The target is immunity protein 21 of a polymorphic toxin system, from Micromonosporaceae.

Target sequence: MAALLEHTELYVDVDYRLFAMIDDSNDRRDVPPAPRGLGRWVSATPGYVLIEDIDDVVVLGCDIRLETWDGPPDFDPDDWDRTDVIEVSFASGILGFASGTAGGSADAYRLPPGRRWQVRLAWRTEPADPDELPTASVLIQFGPAEPN

Starting binder sequence: SEEEREFEEQLDILGFTDFATASPEEILKVLEIAEELVDMADEKEQAQYVLQGLINKQRVREVNGLVNEKIDDRIEELQEMTFAKMRELSQ

Predicted structure:
């Protein structure tokens, strides 16, 4: 039975339809391709994960929950509109979030450095009044990558 | 289309301008671009992206404790204009 080792919650603005989770050591020169062009909503290069709002609903931002697990995470797909699973390495393990030029957080979450992770992402657009832009909820779960 | 491409190019200017560090003069010029974006919008979604930008830039200023009556009044004015545009485009 896997255990939850660490978690945090934060809010990230969405600029147009994107935001990113970026390792502190990443120099931002190798930007992932836009997920929508790949038929997905998440894309990554080492230490750089792009997350895209692919719905027809424009959101202001995301309430993000990050979790680190020592095995397969506890996860209920019925709670979410969509999910994806990727494998990504984070050299420093110091993660931040960025959206546009002014939005985001440095050093928002810490992972053990130099490891490859299986990352589950899940998205749910929250309801809002008709005259308001909604927010979304995003779950990001870090677990052990499969052995080579 | 060329109109969609022009809209997106101008929207990028709003998105990439850091309202926490840019000069008041630069911010006011970017807010003129936001007004042009409201005028250019011909789909509800386009107006919603302008509104998203204006609300998020306002929040950035608030979080950083920045106050400038001219800028803050202009942002609120543009938010109201954008809401009005969204309602027009929803009909």
């Amino acid at each position: 039975m896997a255990a939850l080792l660490e978690h945090t919650e934060l809010y990230v603005d969405v600029d147009y339809r994107l935001f990113a989770m970026i390792d502190d050591s990443n120099d931002r020169r190798d930007v992932p391709p836009a997920p929508r062009g790949l038929g997905r909503w998440v894309s990554a290069t080492p230490g750089y994960v792009l997350i895209e709002d692919i719905d027809d609903v424009v959101v202001l931002g995301c309430d993000i929950r990050l979790e680190t697990w020592d095995g397969p995470p506890d996860f209920d797909p019925d709670d979410w509109d969509r999910t994806d699973v990727i494998e990504v390495s984070f050299a420093s393990g110091i993660l931040g979030f960025a959206s546009g030029t002014a939005g985001g957080s440095a050093d928002a979450y810490r992972l053990p450095p130099g490891r490859r992770w299986q990352v589950r992402l899940a998205w749910r657009t929250e309801p809002a009044d008709p005259d308001e832009l909604p927010t979304a909820s995003v779950l990001i779960q870090f677990g052990p990558a499969e052995p080579n | 289309s060329e109109e969609e491409r022009e809209f997106e190019e101008q929207l990028d200017i709003l998105g990439f301008t850091d309202f926490a560090t840019a000069s008041p003069e630069e911010i006011l010029k970017v807010l003129e671009i936001a007004e042009e974006l409201v005028d250019m919008a011909d789909e509800k979604e386009q107006a919603q992206y302008v509104l998203q930008g204006l609300i998020n830039k306002q929040r950035v200023r608030e979080v950083n404790g920045l106050v400038n009556e001219k800028i803050d009044d202009r942002i609120e004015e543009l938010q109201e204009m954008t809401f009005a545009k969204m309602r027009e485009l929803s009909q």

Every complex here is a computed model, and every binding outcome is predicted from it rather than measured.

## Y49E

Tyr49, on binder helix 3, rests against target Tyr16 and Val58 and hydrogen-bonds to Arg17. With Y49E, computed binding goes down sharply, so the starting design remains the template. The mutant has no reliable modeled placement, probably because glutamate cannot replace the ring's packing.

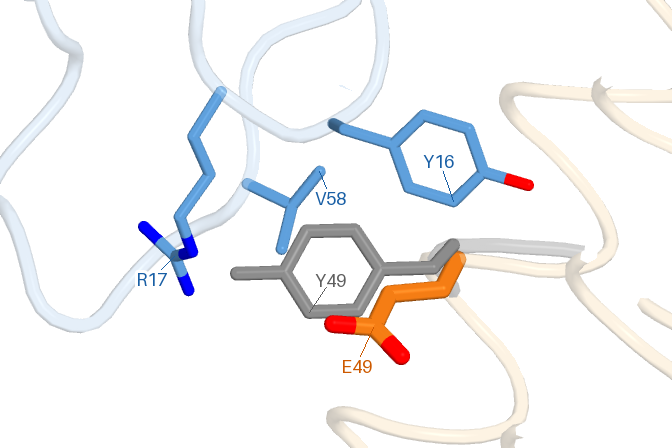
Y49E, with the old side chain in gray, the new one in orange and target Tyr16, Arg17 and Val58 in blue. The close-ups each come from a single predicted structure, whose polar contacts are dashed; the text follows the consensus of the predictions, so the two can differ.

## R59K

Binder Arg59, on helix 3, lies against target Tyr11 and forms a salt bridge with Asp13. The R59K mutant underperforms in silico. Lysine keeps the salt bridge but loses Tyr11, and binder Gln52 and Asn56 lose target Leu60, suggesting that charge alone is not enough here.

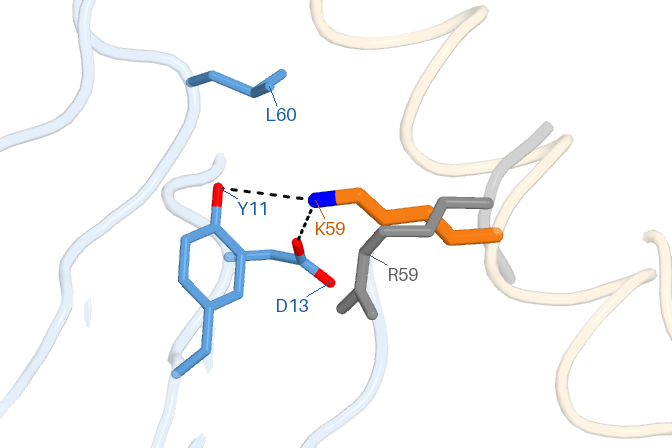
R59K beside target Tyr11, Asp13 and Leu60.

## Y49W

Y49W enlarges the binder ring that meets target Tyr16, Arg17 and Val58. Computed binding goes down. Tryptophan touches all three but makes no hydrogen bond to Arg17, so tyrosine's hydroxyl or its smaller shape probably matters.

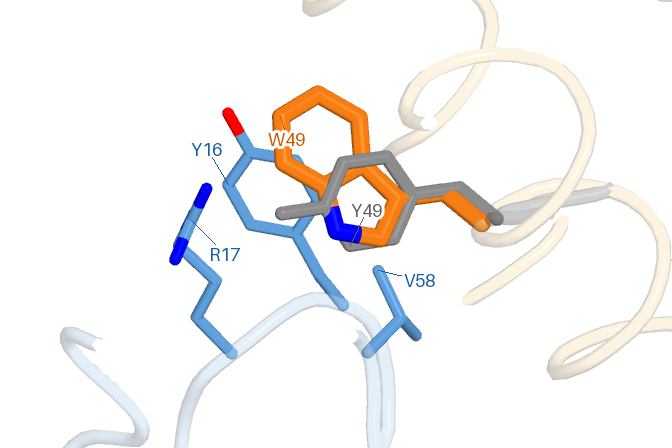
Y49W with target Tyr16, Arg17 and Val58.

## E8L and N56L

This mutant combines E8L on helix 1 with N56L on helix 3. Binder Glu8 hydrogen-bonds to target Tyr16, while binder Asn56 touches target Asp13 and bonds to the backbone of Val14 and Leu60. The pair underperforms badly in silico. Leu8 has no lasting contact and Leu56 keeps only Asp13. The lost hydrogen bonds may contribute, but the effects of the two changes cannot be separated.

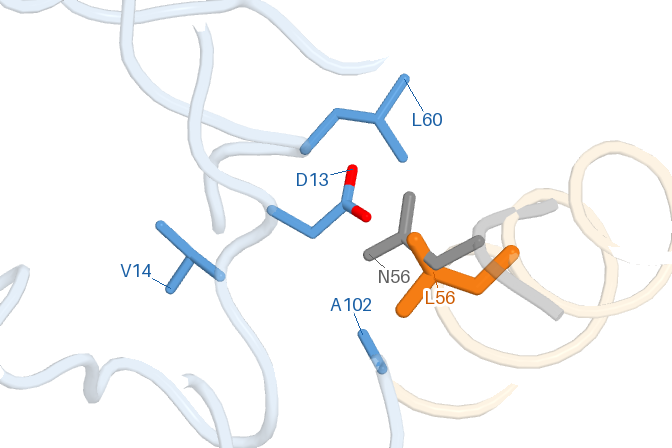
N56L among target Asp13, Val14, Leu60 and Ala102.

## F83R

Phe83, on binder helix 4, only grazes target Asp131. With F83R, computed binding goes up, and this mutant becomes the template. Arg83 lies along target Asp131 and Glu132 and forms a salt bridge with the latter, so a positive charge seems to suit this acidic loop. Elsewhere, binder Gln48 gains a bond to the target's Val58 backbone, while binder Asn56 loses target Asp13 and Leu60.

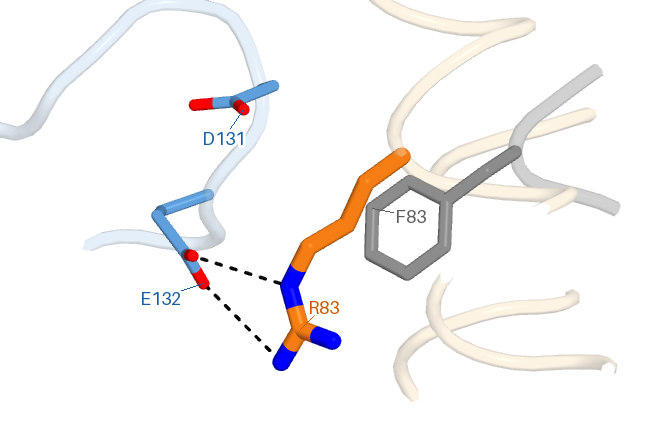
F83R next to target Asp131 and Glu132.

## Q52Y

Binder Gln52, on helix 3, hydrogen-bonds to the target backbone at Val14, Tyr16 and Val59 and touches Val58 and Leu133. Q52Y sends computed binding far down. Tyrosine bonds to target Asp15 but loses Val59, and the salt bridge from binder Glu45 to target Arg17 disappears. The bulky ring probably disturbs a closely fitted site.

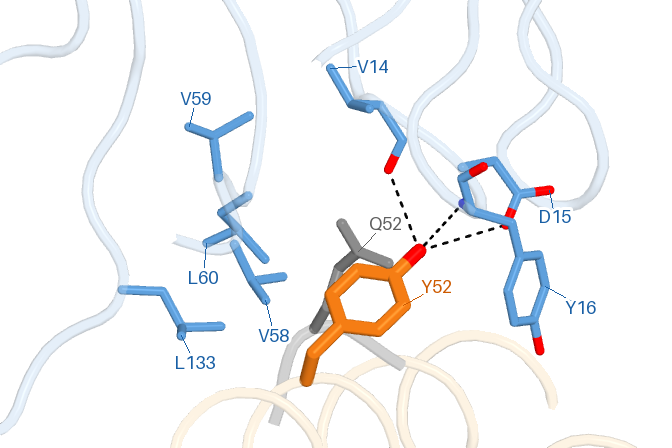
Q52Y with target Val14, Asp15, Tyr16, Val58, Val59, Leu60 and Leu133.

## Q52R

Q52R puts a longer, charged side chain in place of the same backbone-binding glutamine. This mutant underperforms by a wide margin in silico. Arginine reaches target Asp53 for a salt bridge and keeps the Val59 bond, but gives up those to Val14 and Tyr16. Glutamine's compact amide, both donor and acceptor, appears to match this backbone better.

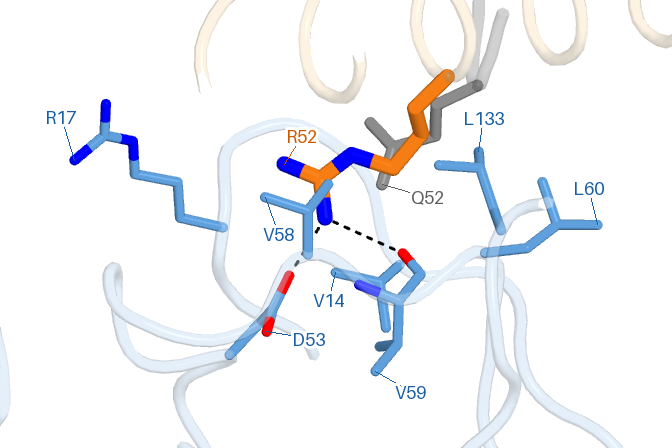
Q52R with target Val14, Arg17, Asp53, Val58, Val59, Leu60 and Leu133.

## Y49R

Y49R places a positive charge where the binder's tyrosine meets target Tyr16, Arg17 and Val58. Computed binding goes down. Arg49 only brushes Tyr16 and Val58, and binder Gln52 loses its bond to Tyr16. Lost aromatic packing is the likely cause.

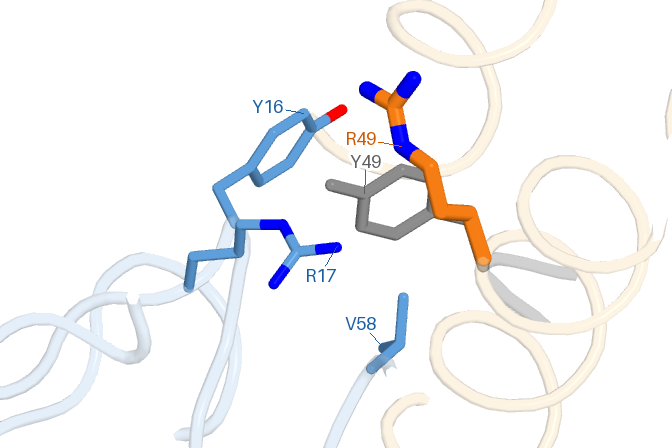
Y49R near target Tyr16, Arg17 and Val58.

## N56L

In the current template, binder Asn56 holds only a hydrogen bond to the target's Val14 backbone. N56L alone outperforms that template in silico and is carried forward with F83R. Leucine trades the bond for packing against target Asp13, perhaps filling the space better. This casts suspicion on E8L in the earlier pair, although the template was different then.

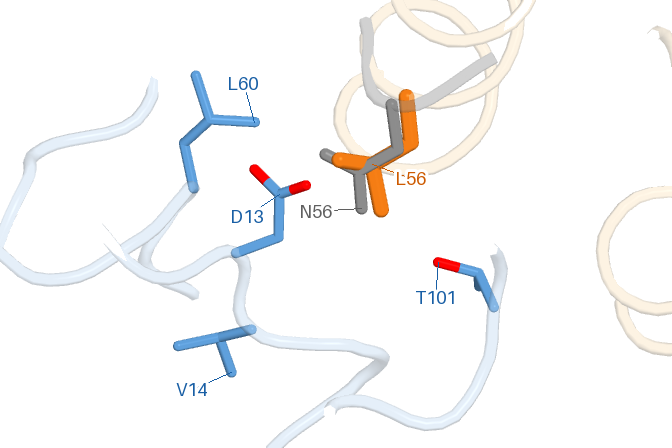
N56L beside target Asp13, Val14, Leu60 and Thr101.

## E45R and R83M

E45R reverses the helix 3 charge that pairs with target Arg17, and R83M neutralizes the binder side chain lying against target Asp131. Together they bring computed binding steeply down. Arg45 pairs with target Asp56 instead but sits near the like charge of target Arg36, while Met83 still touches Asp131. Poorer charge matching at either site could be responsible.

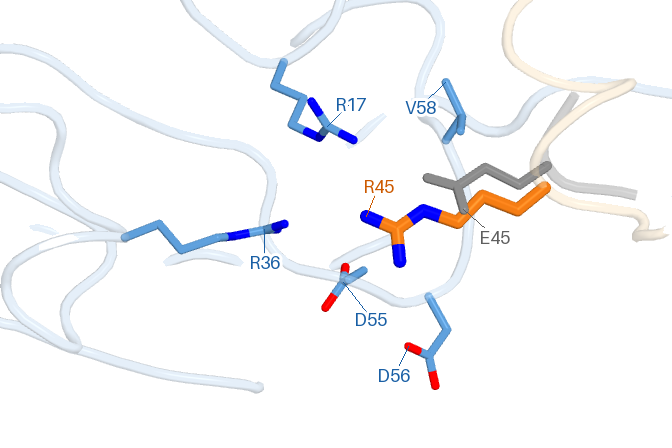
E45R among target Arg17, Arg36, Asp55, Asp56 and Val58.

## K44D and Y49I

K44D changes a helix 3 lysine that skims target Pro130, and Y49I replaces the ring against target Tyr16, Arg17 and Val58. In silico, the mutant greatly underperforms. The binder shifts position, with Asp44 making no stable contact and Ile49 scarcely reaching Val58. Loss of the ring would fit the other Tyr49 mutants, but K44D may contribute too.

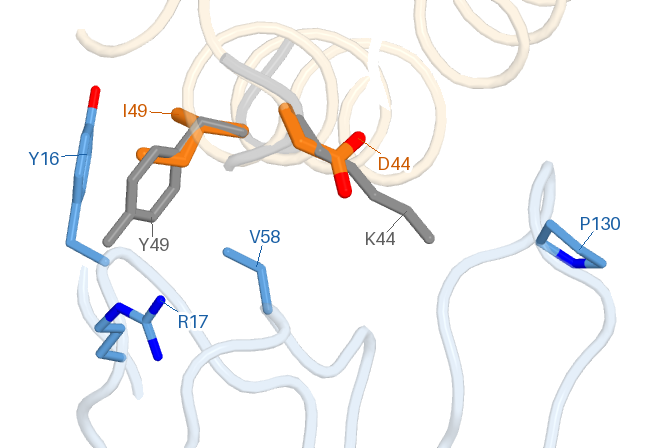
K44D and Y49I with target Tyr16, Arg17, Val58 and Pro130.

## Q48I

Binder Gln48, on helix 3, sits against target Val57, Val58 and Leu133 and hydrogen-bonds to the Val58 backbone. Computed binding goes far down with Q48I. The model gives no dependable arrangement from which to read contacts. Isoleucine cannot make that side-chain bond, and its branched shape may fit poorly.

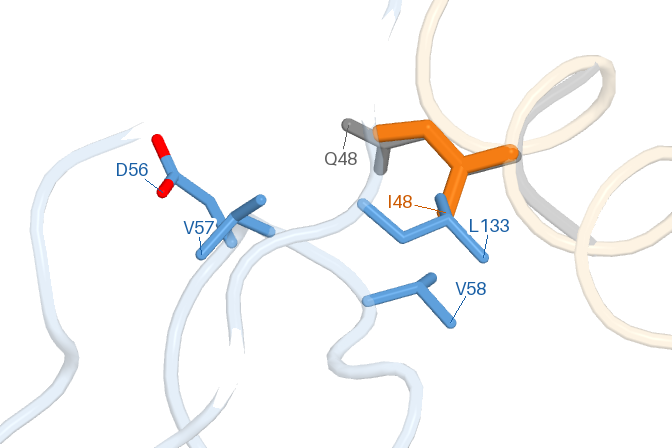
Q48I laid onto the template's pose, with target Asp56, Val57, Val58 and Leu133.

## G15R and V63R

G15R replaces a helix 1 glycine in faint contact with target Tyr16, and V63R a helix 3 valine with no consistent partner. Computed binding goes up, and both changes join the template. Arg15 forms a salt bridge with target Asp15, leans on Tyr16 and bonds through its own backbone to Thr101. Arg63 pairs with target Asp13. Both plausibly complement this acidic stretch, though neither is tested alone.

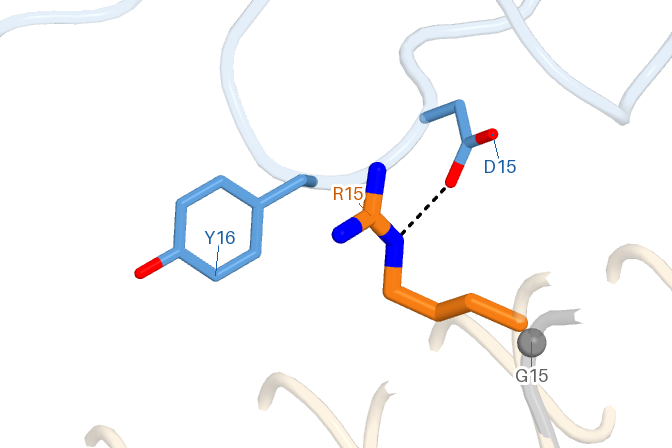
G15R beside target Asp15 and Tyr16.

## Y49E on the current template

Binder Tyr49 still contacts target Tyr16, Arg17 and Val58 when Y49E is applied again. The mutant underperforms in silico. This time it has a modeled placement, in which Glu49 hardly reaches Tyr16 and Val58 and forms no salt bridge with Arg17. A complementary charge apparently cannot stand in for the ring.

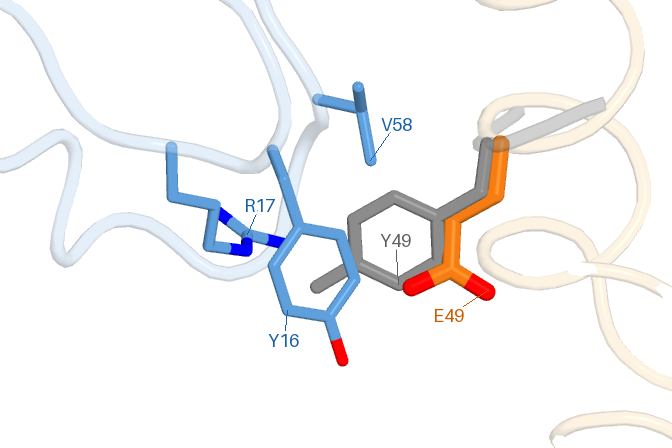
Y49E with target Tyr16, Arg17 and Val58.

## K57I

Binder Lys57, on helix 3, makes only glancing contact with target Thr101. With K57I, computed binding goes down. Ile57 has no steady partner, and binder Phe16 loses its packing against Thr101. The effect may be indirect, as the lysine's own contact explains little.

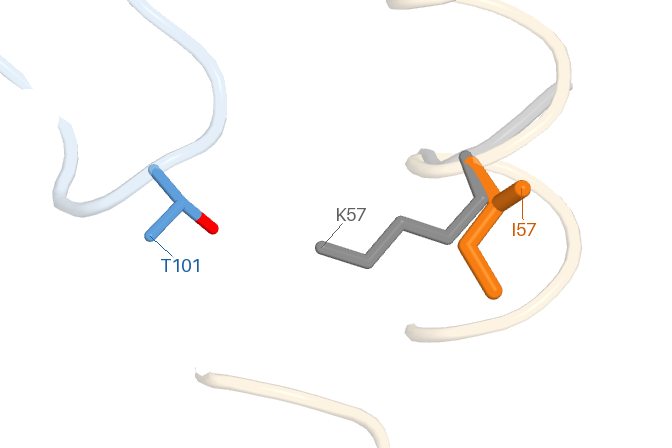
K57I near target Thr101.

## R59M

Binder Arg59 now hydrogen-bonds to target Tyr11, rests on Tyr11 and Leu60, and pairs with Asp13. R59M underperforms severely in silico. The binder moves, putting Met59 against target Ala34 and Leu50, and binder Arg15 loses target Asp15 and Thr101. Arg59's polar contacts probably help hold the binder in register.

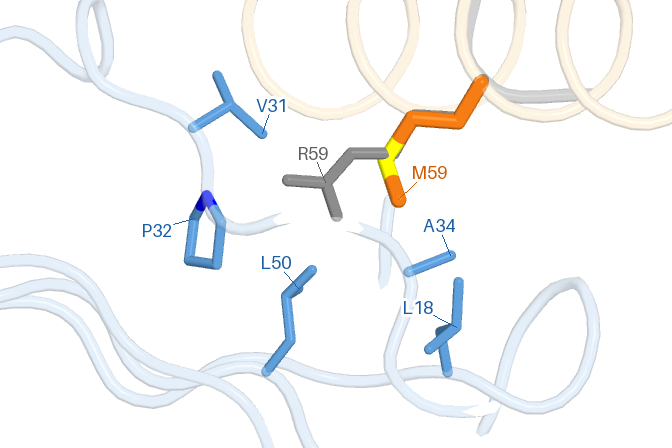
R59M, with the template laid onto the mutant's pose, near target Leu18, Val31, Pro32, Ala34 and Leu50.

## E8L and L56W

E8L changes a binder glutamate that now just brushes target Tyr16, and L56W enlarges the leucine against target Asp13, Asp15 and Ala102. Computed binding goes down sharply. Leu8 remains marginal, Trp56 keeps Asp13 and Ala102 but loses Asp15, and binder Arg59 stops packing against target Tyr11. Tryptophan may be too bulky, but both mutants containing E8L fare badly, so the cause is unresolved.

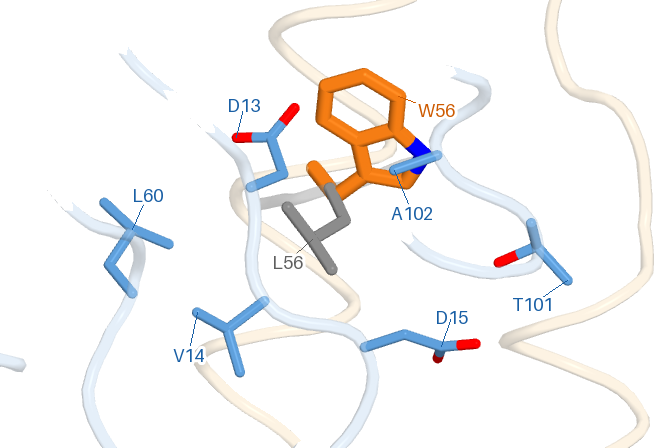
L56W among target Asp13, Val14, Asp15, Leu60, Thr101 and Ala102.

## The final template

The best design carries G15R, N56L, V63R and F83R. It far outperforms the starting binder in silico, and its interface is predicted with confidence.

Final binder sequence: SEEEREFEEQLDILRFTDFATASPEEILKVLEIAEELVDMADEKEQAQYVLQGLILKQRVRERNGLVNEKIDDRIEELQEMTRAKMRELSQ

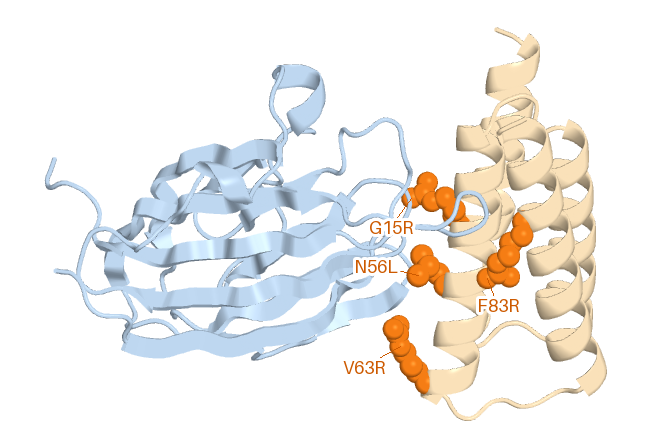
The whole final complex, with the target in pale blue, the binder in pale orange and the side chains that differ from the start as orange spheres.

## What the target wants

The predictions favor an interface carried by binder helix 3. Gln48 and Gln52 supply amides that bond to the backbone of the target's loops. Tyr49 combines ring packing against target Tyr16 and Val58 with a hydrogen bond to Arg17. Binder Arg59 engages both target Tyr11 and Asp13, which lysine and methionine fail to do. At binder position 56, leucine is preferred to asparagine, at least with Arg83 present.

Around this core, the models favor complementary charges: binder Arg15 and Arg63, tested together, facing target Asp15 and Asp13, and binder Arg83 facing target Asp131 and Glu132. Binder Glu45, opposite target Arg17, and binder Glu8 are probably worth keeping, though each is changed only alongside another residue.

The predictions argue against replacing binder Gln48, Tyr49, Gln52 or Arg59, against isoleucine in place of binder Lys57, and against trading the glutamines' bonds to the target backbone for extra bulk or a new salt bridge.